# A helical minibinder for a Panacea domain-containing protein

The starting design is an 83-residue, three-helix minibinder that lays its first and third helices against a largely helical face of its target, a Panacea domain-containing protein from Hyphomicrobiales. All structures and binding effects described here come from computation, not from experiment.

Target sequence: MTIRLDTAARFLCEQSGWSISNLQLQKLLYLAQVEHAARCNGAELVGDKFQAWDYGPVIPKLYGRLKMFGAGRVEDVFRDALTLKQESDSHESLATVWSDFGDVAPGELIEVTHWDRGGWAQRYEPGIRSIPIRQTDIIEEARNRSEYADEWRSVIAA

Starting binder sequence: SHLSLFARPLAKMIEIAAKAAKELAEKLEKAGNEELAKKAEDLAKEFEEVLEKVKAGGPVAKLRKEFKEKVDVYFSYVKEARQ

Here is the predicted structure of the unmutated complex.
Amino acid sequence: MTIRLDTAARFLCEQSGWSISNLQLQKLLYLAQVEHAARCNGAELVGDKFQAWDYGPVIPKLYGRLKMFGAGRVEDVFRDALTLKQESDSHESLATVWSDFGDVAPGELIEVTHWDRGGWAQRYEPGIRSIPIRQTDIIEEARNRSEYADEWRSVIAA
Amino acid sequence: SHLSLFARPLAKMIEIAAKAAKELAEKLEKAGNEELAKKAEDLAKEFEEVLEKVKAGGPVAKLRKEFKEKVDVYFSYVKEARQ
């Protein structure tokens, strides 16, 4: 079952102490979608669709809602959001991604989402913002991320 | 116990690198290059320290950077060993 977008967004902002920007939030949500696909057999965390923008994956509806904060910290515009159930798969996916990437600078979050075998890289076209990153692309990214370490063995042996 | 999708491949890569550094140290010791062998053994221990941080749930992006820097050092030792 998917959770509401505002529930997921508010959770990450709360974890940050409301210190993260619109850009950071979008990248963390995307990484949580990938993590959730990996742990939950391809399931969506949120039902909203990501698009491949210049600076990484974005959910356009959320971006527009947070545009008023510019590059600054997101403030609580999610007051009607349902509380994320602790000990749920959705909570685990979001909490894990926060632990992995919560302290990461915006530029580094962009780099992680730009991975050349990820869903963003598969779809991104310079000058076109509206290209969707499909859940099947996110499932493929999850698979690629789980498997790429096998190539490393050849690299380091050389 | 269960590492994230992002932590698991990093942990595997670090394990492989630690083993490679230990093997390099052993080869260098047998070849009589005791100084470089010690450096390679110390590097293997450094890889193991980063691995433990990953297993403990540390911040993956920062630990990936630490790992990459140590991989650069590993290849510098390989290059020196071939000279």

At one end of the interface, binder Leu5 and Phe6 rest on a patch that includes target Leu31, Val34, Ala38, Phe101, Ala142 and Arg145. Nearby, binder Ser4 and Val60 hydrogen-bond to target Asp100, and binder Ala61 lies against target Phe101 and Val104. At the other end, both helices gather around target Trp152 and Ile156. Binder Lys12 and Lys65 form salt bridges with target Asp150 and Glu108, respectively.

Each round mutates the baseline, meaning the best design so far, and is compared with it.

## Round 1: A17L and A20R

For this binder, A17L with A20R is predicted to hinder binding. Both mutations enlarge alanines on helix 1. Ala17 only grazes target Trp152 and Ile156, whereas Leu17 reaches target Val155. Arg20 trades packing on target Ile156 for hydrogen bonds to the backbone of Val155 and Ile156.

Farther up the helix, binder Lys12 loses its salt bridge to target Asp150, and both it and Met13 come off target Ala149. The added bulk may shift the helix, though neither mutation can be singled out. The starting design remains the baseline.

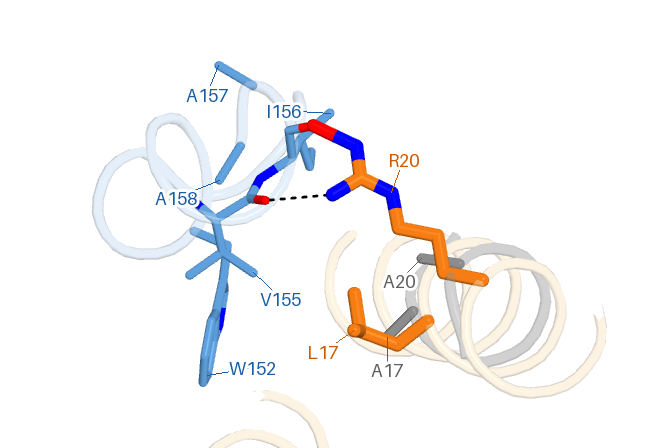
A17L and A20R near target Trp152, Val155 and Ile156, with old side chains in gray, new ones in orange and target residues in blue. In every panel, a dashed line is a polar contact in that particular model; the text follows the consensus of the predictions, so the two can differ.

## Round 2: L5F and K65R

Following L5F and K65R, the complex shows improved predicted binding. On helix 1, Phe5 keeps the leucine's packing against target Val34, Ala38, Ala142 and Arg145, while giving up Ser146 and a backbone hydrogen bond to Glu35. A flat ring plausibly suits this surface of small nonpolar groups and the long arginine side chain.

On helix 3, Arg65 preserves the salt bridge to target Glu108. Binder Lys68 also pairs with target Glu111, and the backbone of binder Ala61 bonds to that of target Asp100. The mutations share the credit, and both enter the baseline.

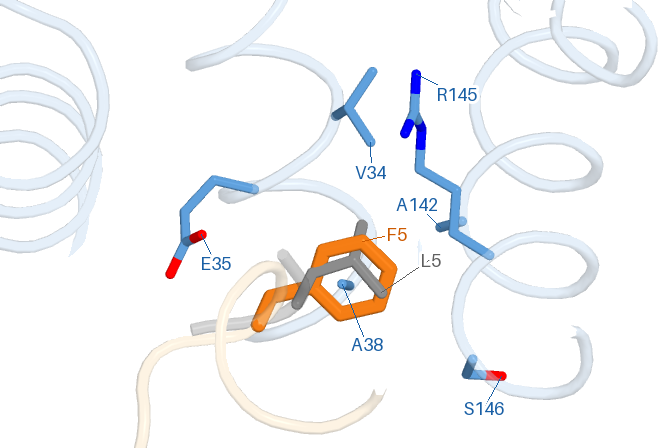
L5F beside target Val34, Ala38, Ala142 and Arg145.

## Round 3: F5W and A17F

The takeaway for F5W with A17F is that predicted binding deteriorates sharply. The variant has no reliable docked arrangement, so its contacts cannot be read. Tryptophan enlarges the ring lying against target Val34, Ala38 and Ala142, while phenylalanine replaces a methyl group beside target Trp152 and Ile156. Crowding at either end of helix 1 is a possible cause. Neither mutation is kept.

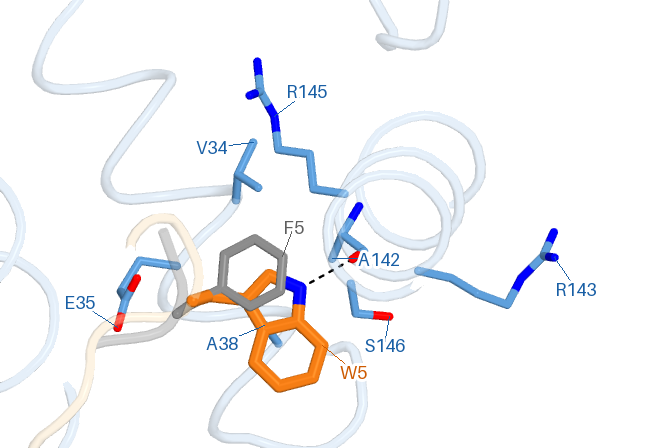
F5W among target Val34, Ala38, Ala142 and Arg145.

## Round 4: A20I and A61E

Carrying A20I and A61E, the modelled complex appears less stable than the baseline. Ile20 turns a faint contact with target Ile156 into packing on Ile156 and Ala157. On helix 3, Glu61 retains the alanine's contacts and extends to target Val112.

More contact does not help here. One possible cost is a carboxylate placed against nonpolar target Phe101 and Val104, close to acidic Asp100 and Glu108. The baseline stands.

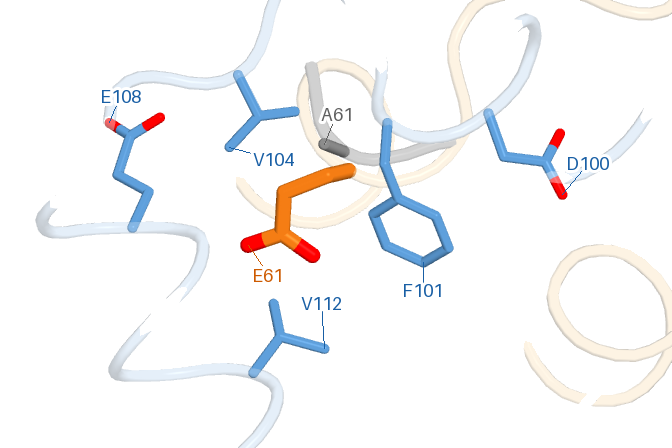
A61E with target Asp100, Phe101, Val104, Glu108 and Val112.

## Round 5: F5M, P9K and Y74I

The expectation is that F5M, P9K and Y74I together greatly weaken binding. No dependable binding position emerges. Met5 replaces a rigid ring with a flexible chain, Lys9 brings positive charge to where proline touches target Arg145, and Ile74 removes the aromatic side chain lying on target Ile156. Any of these could contribute, and all are dropped.

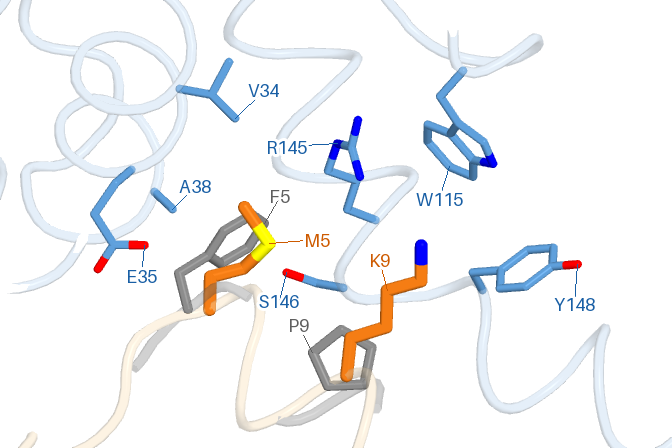
F5M and P9K near target Val34, Ala38, Arg145 and Tyr148.

## Round 6: A17S and K19E

With A17S and K19E, predicted binding improves over the baseline. Ser17 stays nearly as small as alanine but adds a hydroxyl that hydrogen-bonds to target Trp152. Lys19 has no lasting contact with the target, while the oppositely charged Glu19 forms a salt bridge with target Arg153. Binder Tyr74 also gains a hydrogen bond to the backbone of target Ile156.

Each mutation supplies a polar partner with little or no added bulk, which may explain the gain. Both are carried forward.

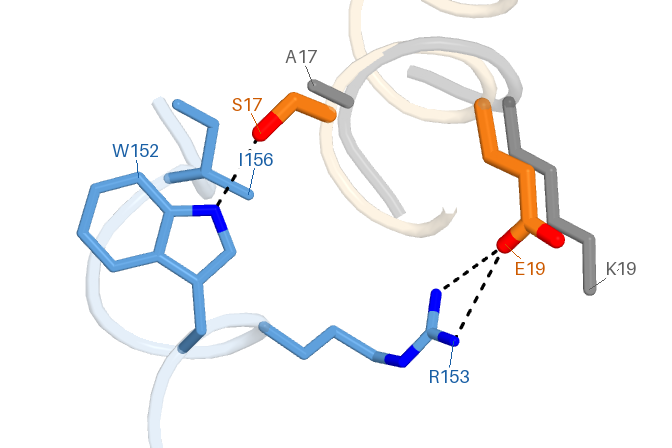
A17S and K19E alongside target Trp152, Arg153 and Ile156.

## Round 7: F5W and A61Y

For this binder, F5W with A61Y is expected to hinder binding severely. Trp5 picks up target Ser146 and a hydrogen bond to the backbone of Ala142, but leaves Val34 and Arg145. Tyr61 reaches toward target Glu108, Glu111 and Val112, abandoning Phe101 and the backbone bond to Asp100.

Both larger rings find new neighbors at the expense of established ones, suggesting that they do not fit the original sites. The baseline is unchanged.

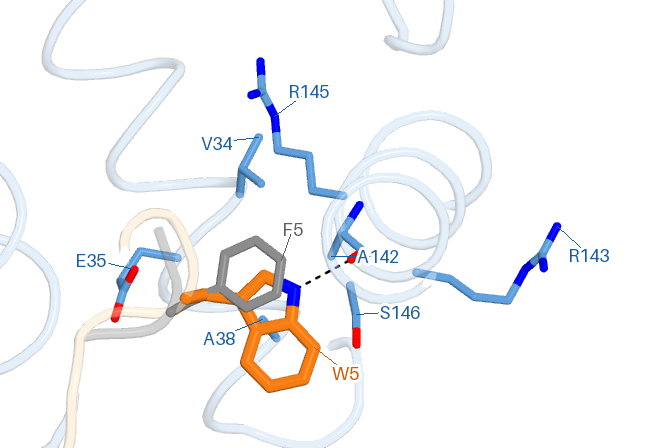
F5W with target Val34, Glu35, Ala38, Ala142, Arg145 and Ser146.

## Round 8: S4N and S17D

Following S4N and S17D, the complex shows badly impaired predicted binding, and the binder cannot be placed with confidence. Both serines make hydrogen bonds in the baseline: Ser4, in the loop before helix 1, to target Asp100, and Ser17 to target Trp152. Asparagine may be too long to reproduce the first, and aspartate may pay to bury its charge beside Trp152 and Ile156. Both serines stay.

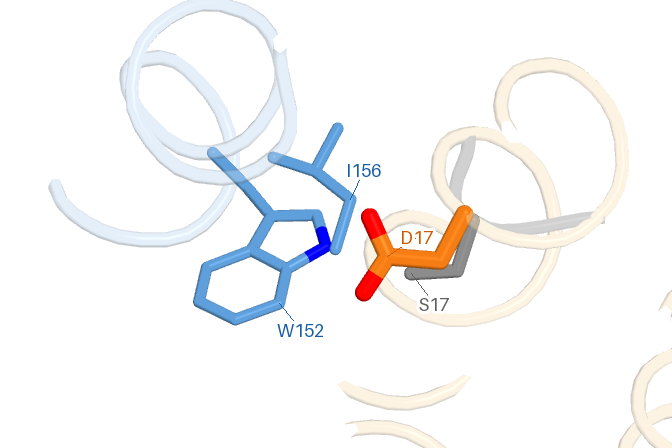
S17D near target Trp152 and Ile156, with the variant laid onto the earlier design's pose.

## Round 9: S4L and F6W

The upshot of S4L with F6W is a steep decline in predicted binding. The model offers no trustworthy placement. Leucine has no side-chain group that can hydrogen-bond to target Asp100, and tryptophan may overfill the space that Phe6 occupies among target Leu31, Val34, Phe101 and Arg145. Neither is retained.

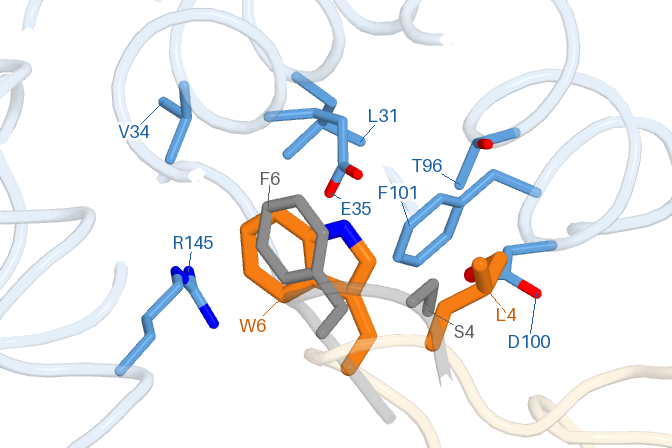
S4L and F6W near target Leu31, Val34, Asp100, Phe101 and Arg145.

## Round 10: F6W and S17K

Carrying F6W and S17K, the modelled complex appears far less stable than the baseline. Again the docking is too uncertain to interpret. Trp6 has now fared poorly with two different partners, which supports a size limit at that site without isolating it. Lys17 also puts a long, charged chain where a small hydroxyl meets target Trp152. The baseline holds.

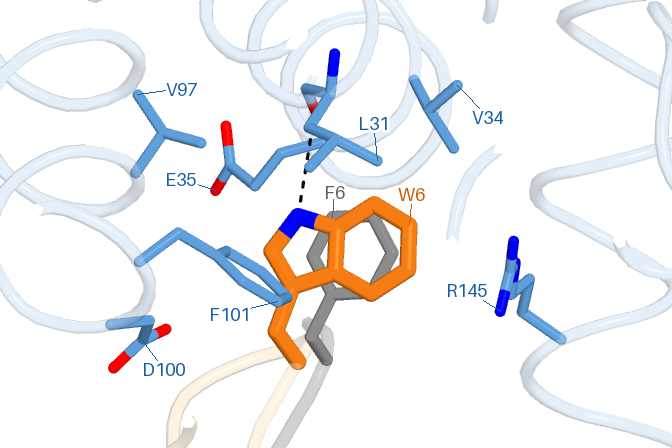
F6W surrounded by target Leu31, Val34, Phe101 and Arg145.

## Round 11: F6H and A61R

The prediction is that F6H with A61R weakens binding substantially. The smaller, more polar His6 keeps target Phe101 but loses Leu31, Val34 and Arg145. Arg61 forms a salt bridge with target Glu108, giving up Phe101, Val104 and the backbone bond to Asp100.

Binder Phe5 also slips from target Ala38 and Ala142 toward Phe101. This end of the interface seems to rearrange, and the new charge pair evidently does not make up for the lost packing. Both mutations are discarded.

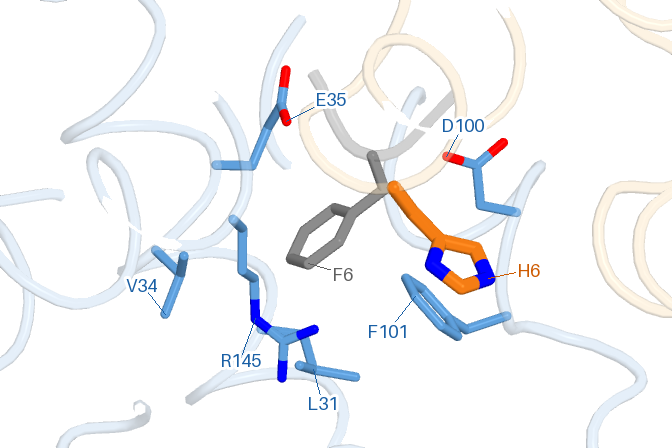
F6H beside target Leu31, Val34, Phe101 and Arg145.

## Round 12: E19L and A61T

With E19L and A61T, predicted binding falls well below the baseline. Leu19 cannot form the salt bridge with target Arg153 and finds no consistent replacement. Thr61 still touches target Val104 but loses Phe101 and the backbone bond to Asp100. Even a modest branched side chain may prevent helix 3 from approaching closely, although the lost salt bridge could also matter. Neither mutation goes forward.

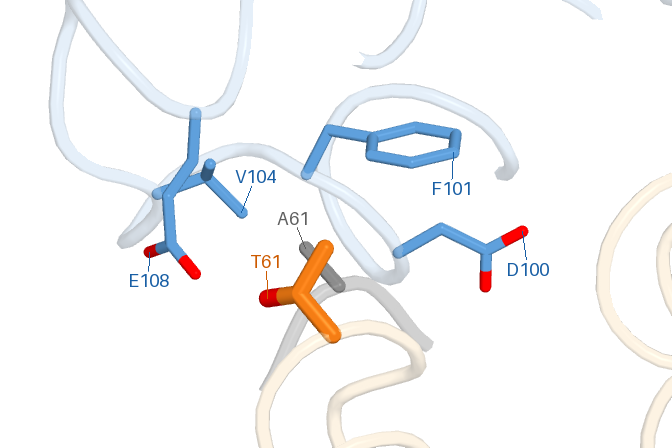
A61T next to target Asp100, Phe101 and Val104.

## Round 13: P9L, R64S and V71S

For this binder, the combination of P9L, R64S and V71S is predicted to help binding. Pro9 merely brushes target Arg145 and Ala149, whereas Leu9 packs against both and against Ser146. Leucine also restores a backbone NH, which generally favors a regular helix.

On helix 3, Ser64 gives up the arginine's marginal contact with target Val112, and Ser71 touches target Trp152 as valine does. Binder Ser4 and Phe6 gain contact with target Glu35, although Phe5 loses Val34. Leu9 is the most apparent explanation but is not tested alone. All three mutations join the baseline.

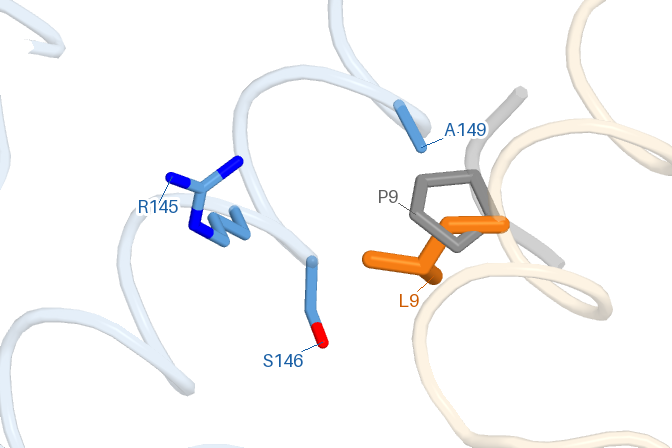
P9L against target Arg145, Ser146 and Ala149.

## Round 14: F6L and L9R

Following F6L and L9R, the complex shows heavily impaired predicted binding. No convincing bound arrangement is found. Leu6 remains hydrophobic but may not span the site between target Leu31 and Phe101 as the ring does. Arg9, like Lys9 in round 5, introduces positive charge beside target Arg145, so repulsion is plausible. Phe6 and Leu9 remain.

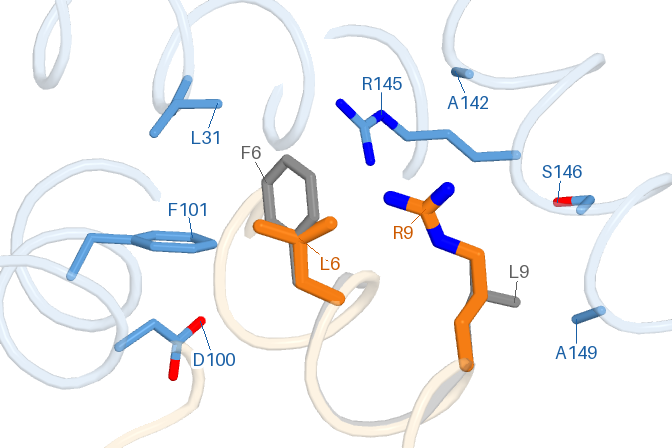
F6L and L9R near target Leu31, Phe101, Arg145 and Ala149, with the variant laid onto the earlier design's pose.

## Round 15: A61G, K68M and S71V

The takeaway for A61G, K68M and S71V is that predicted binding holds roughly steady. All three lie on helix 3. Gly61 loses packing on target Phe101 and Val104 but keeps the backbone bond to Asp100. Met68 reaches target Trp152, where the lysine has no regular contact, and Val71 adds target Ile156 to its contact with Trp152.

These gains and losses may cancel, or each may be minor. The result fits the idea that position 61 tolerates shrinking better than growing. The baseline is not replaced.

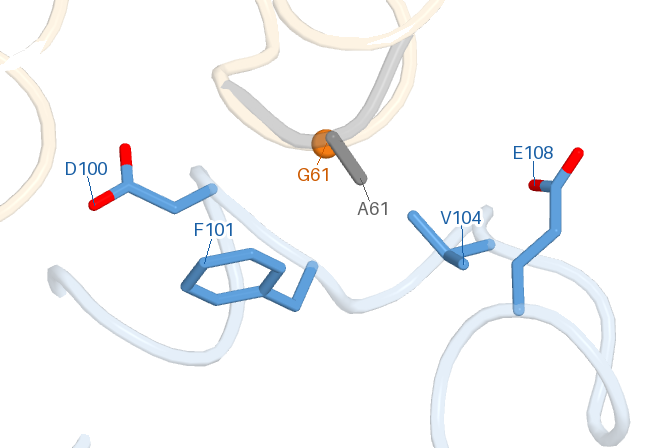
A61G by target Asp100, Phe101 and Val104.

## Round 16: A7G and A37K

Carrying A7G and A37K, the modelled complex appears about as stable as the baseline. Ala7 on helix 1 only skims target Asp100, and glycine removes that contact. Position 37, on helix 2, stays clear of the target as either alanine or lysine. A few neighboring contacts with target Glu35 and Ser99 lapse at no evident cost. Neither mutation is adopted.

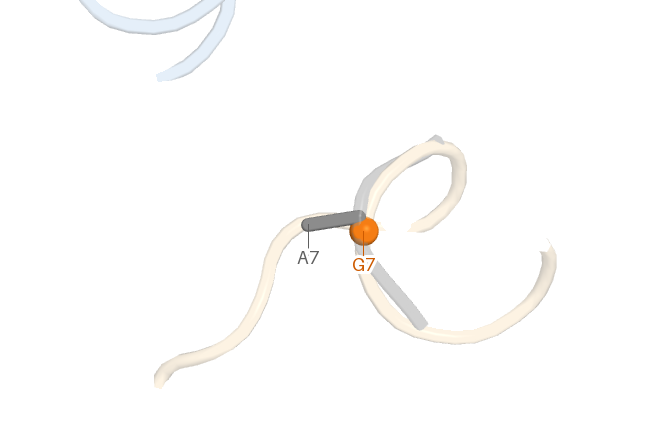
A7G, with no target residue close enough to be drawn.

## Round 17: A20L and L28A

The expectation is that A20L with L28A weakens binding. Leu20 packs on target Arg153 in place of Ile156. Binder Ser71 and Phe75 lose target Trp152, and binder Tyr74 loses its hydrogen bond to the backbone of target Ile156. A new salt bridge from binder Glu23 to target Arg153 does not appear to compensate.

As in rounds 1 and 4, enlarging position 20 accompanies a poorer prediction. Position 28 does not engage the target, but shortening it could loosen the binder's own fold. The baseline stays as it is.

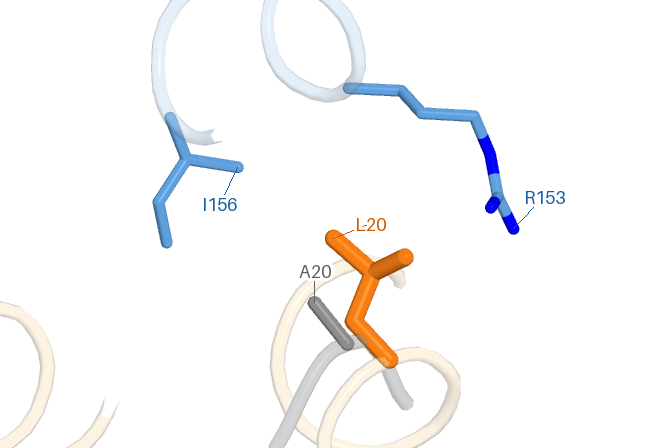
A20L near target Arg153 and Ile156.

## The final design

The best design overall comes from round 13 and carries L5F, P9L, A17S, K19E, R64S, K65R and V71S. It is predicted to bind far better than the starting design, with a confidently modelled interface.

Final binder sequence: SHLSFFARLLAKMIEISAEAAKELAEKLEKAGNEELAKKAEDLAKEFEEVLEKVKAGGPVAKLSREFKEKSDVYFSYVKEARQ

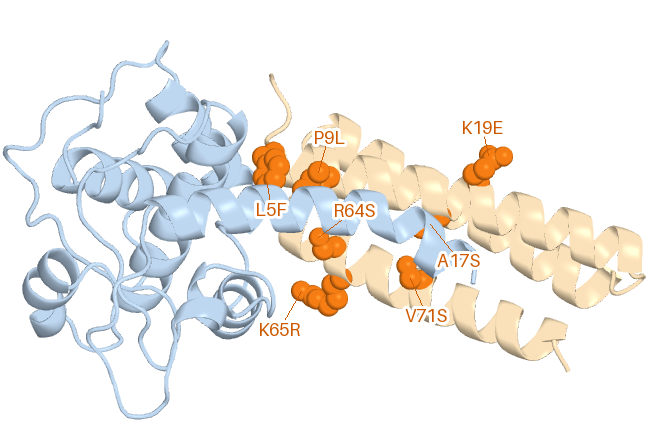
The whole final complex, with the target in pale blue, the binder in pale orange and side chains that differ from the start as orange spheres.

## What the target wants from a binder

The predictions favor a hydrophobic anchor at the start of helix 1. Binder Phe5 covers target Ala38 and Ala142, Phe6 sits among target Leu31, Val34 and Phe101, and Leu9 lies along target Arg145 and Ala149. At the other end, binder Met13, Ile16, Phe67, Tyr74 and Phe75 supply nonpolar surface around target Trp152 and Ile156, though most of these are never varied.

Small side chains are favored at the close approaches: serine at binder position 4 for target Asp100, serine at 17 for target Trp152, alanine at 20 against target Ile156, and alanine or possibly glycine at 61, where the backbone meets target Asp100. Complementary charges line the edge, with binder Lys12 facing target Asp150 and binder Arg65 facing target Glu108. Binder Glu19 can pair with target Arg153, but that bridge is not a steady feature of the final model.

The predictions disfavor tryptophan or methionine at binder position 5, tryptophan, histidine or leucine at 6, positive charge at 9, and larger side chains at 4, 17, 20 and 61, even when they add contacts. Because every round combines mutations, these preferences are inferences, firmest where the same pattern recurs with different partners.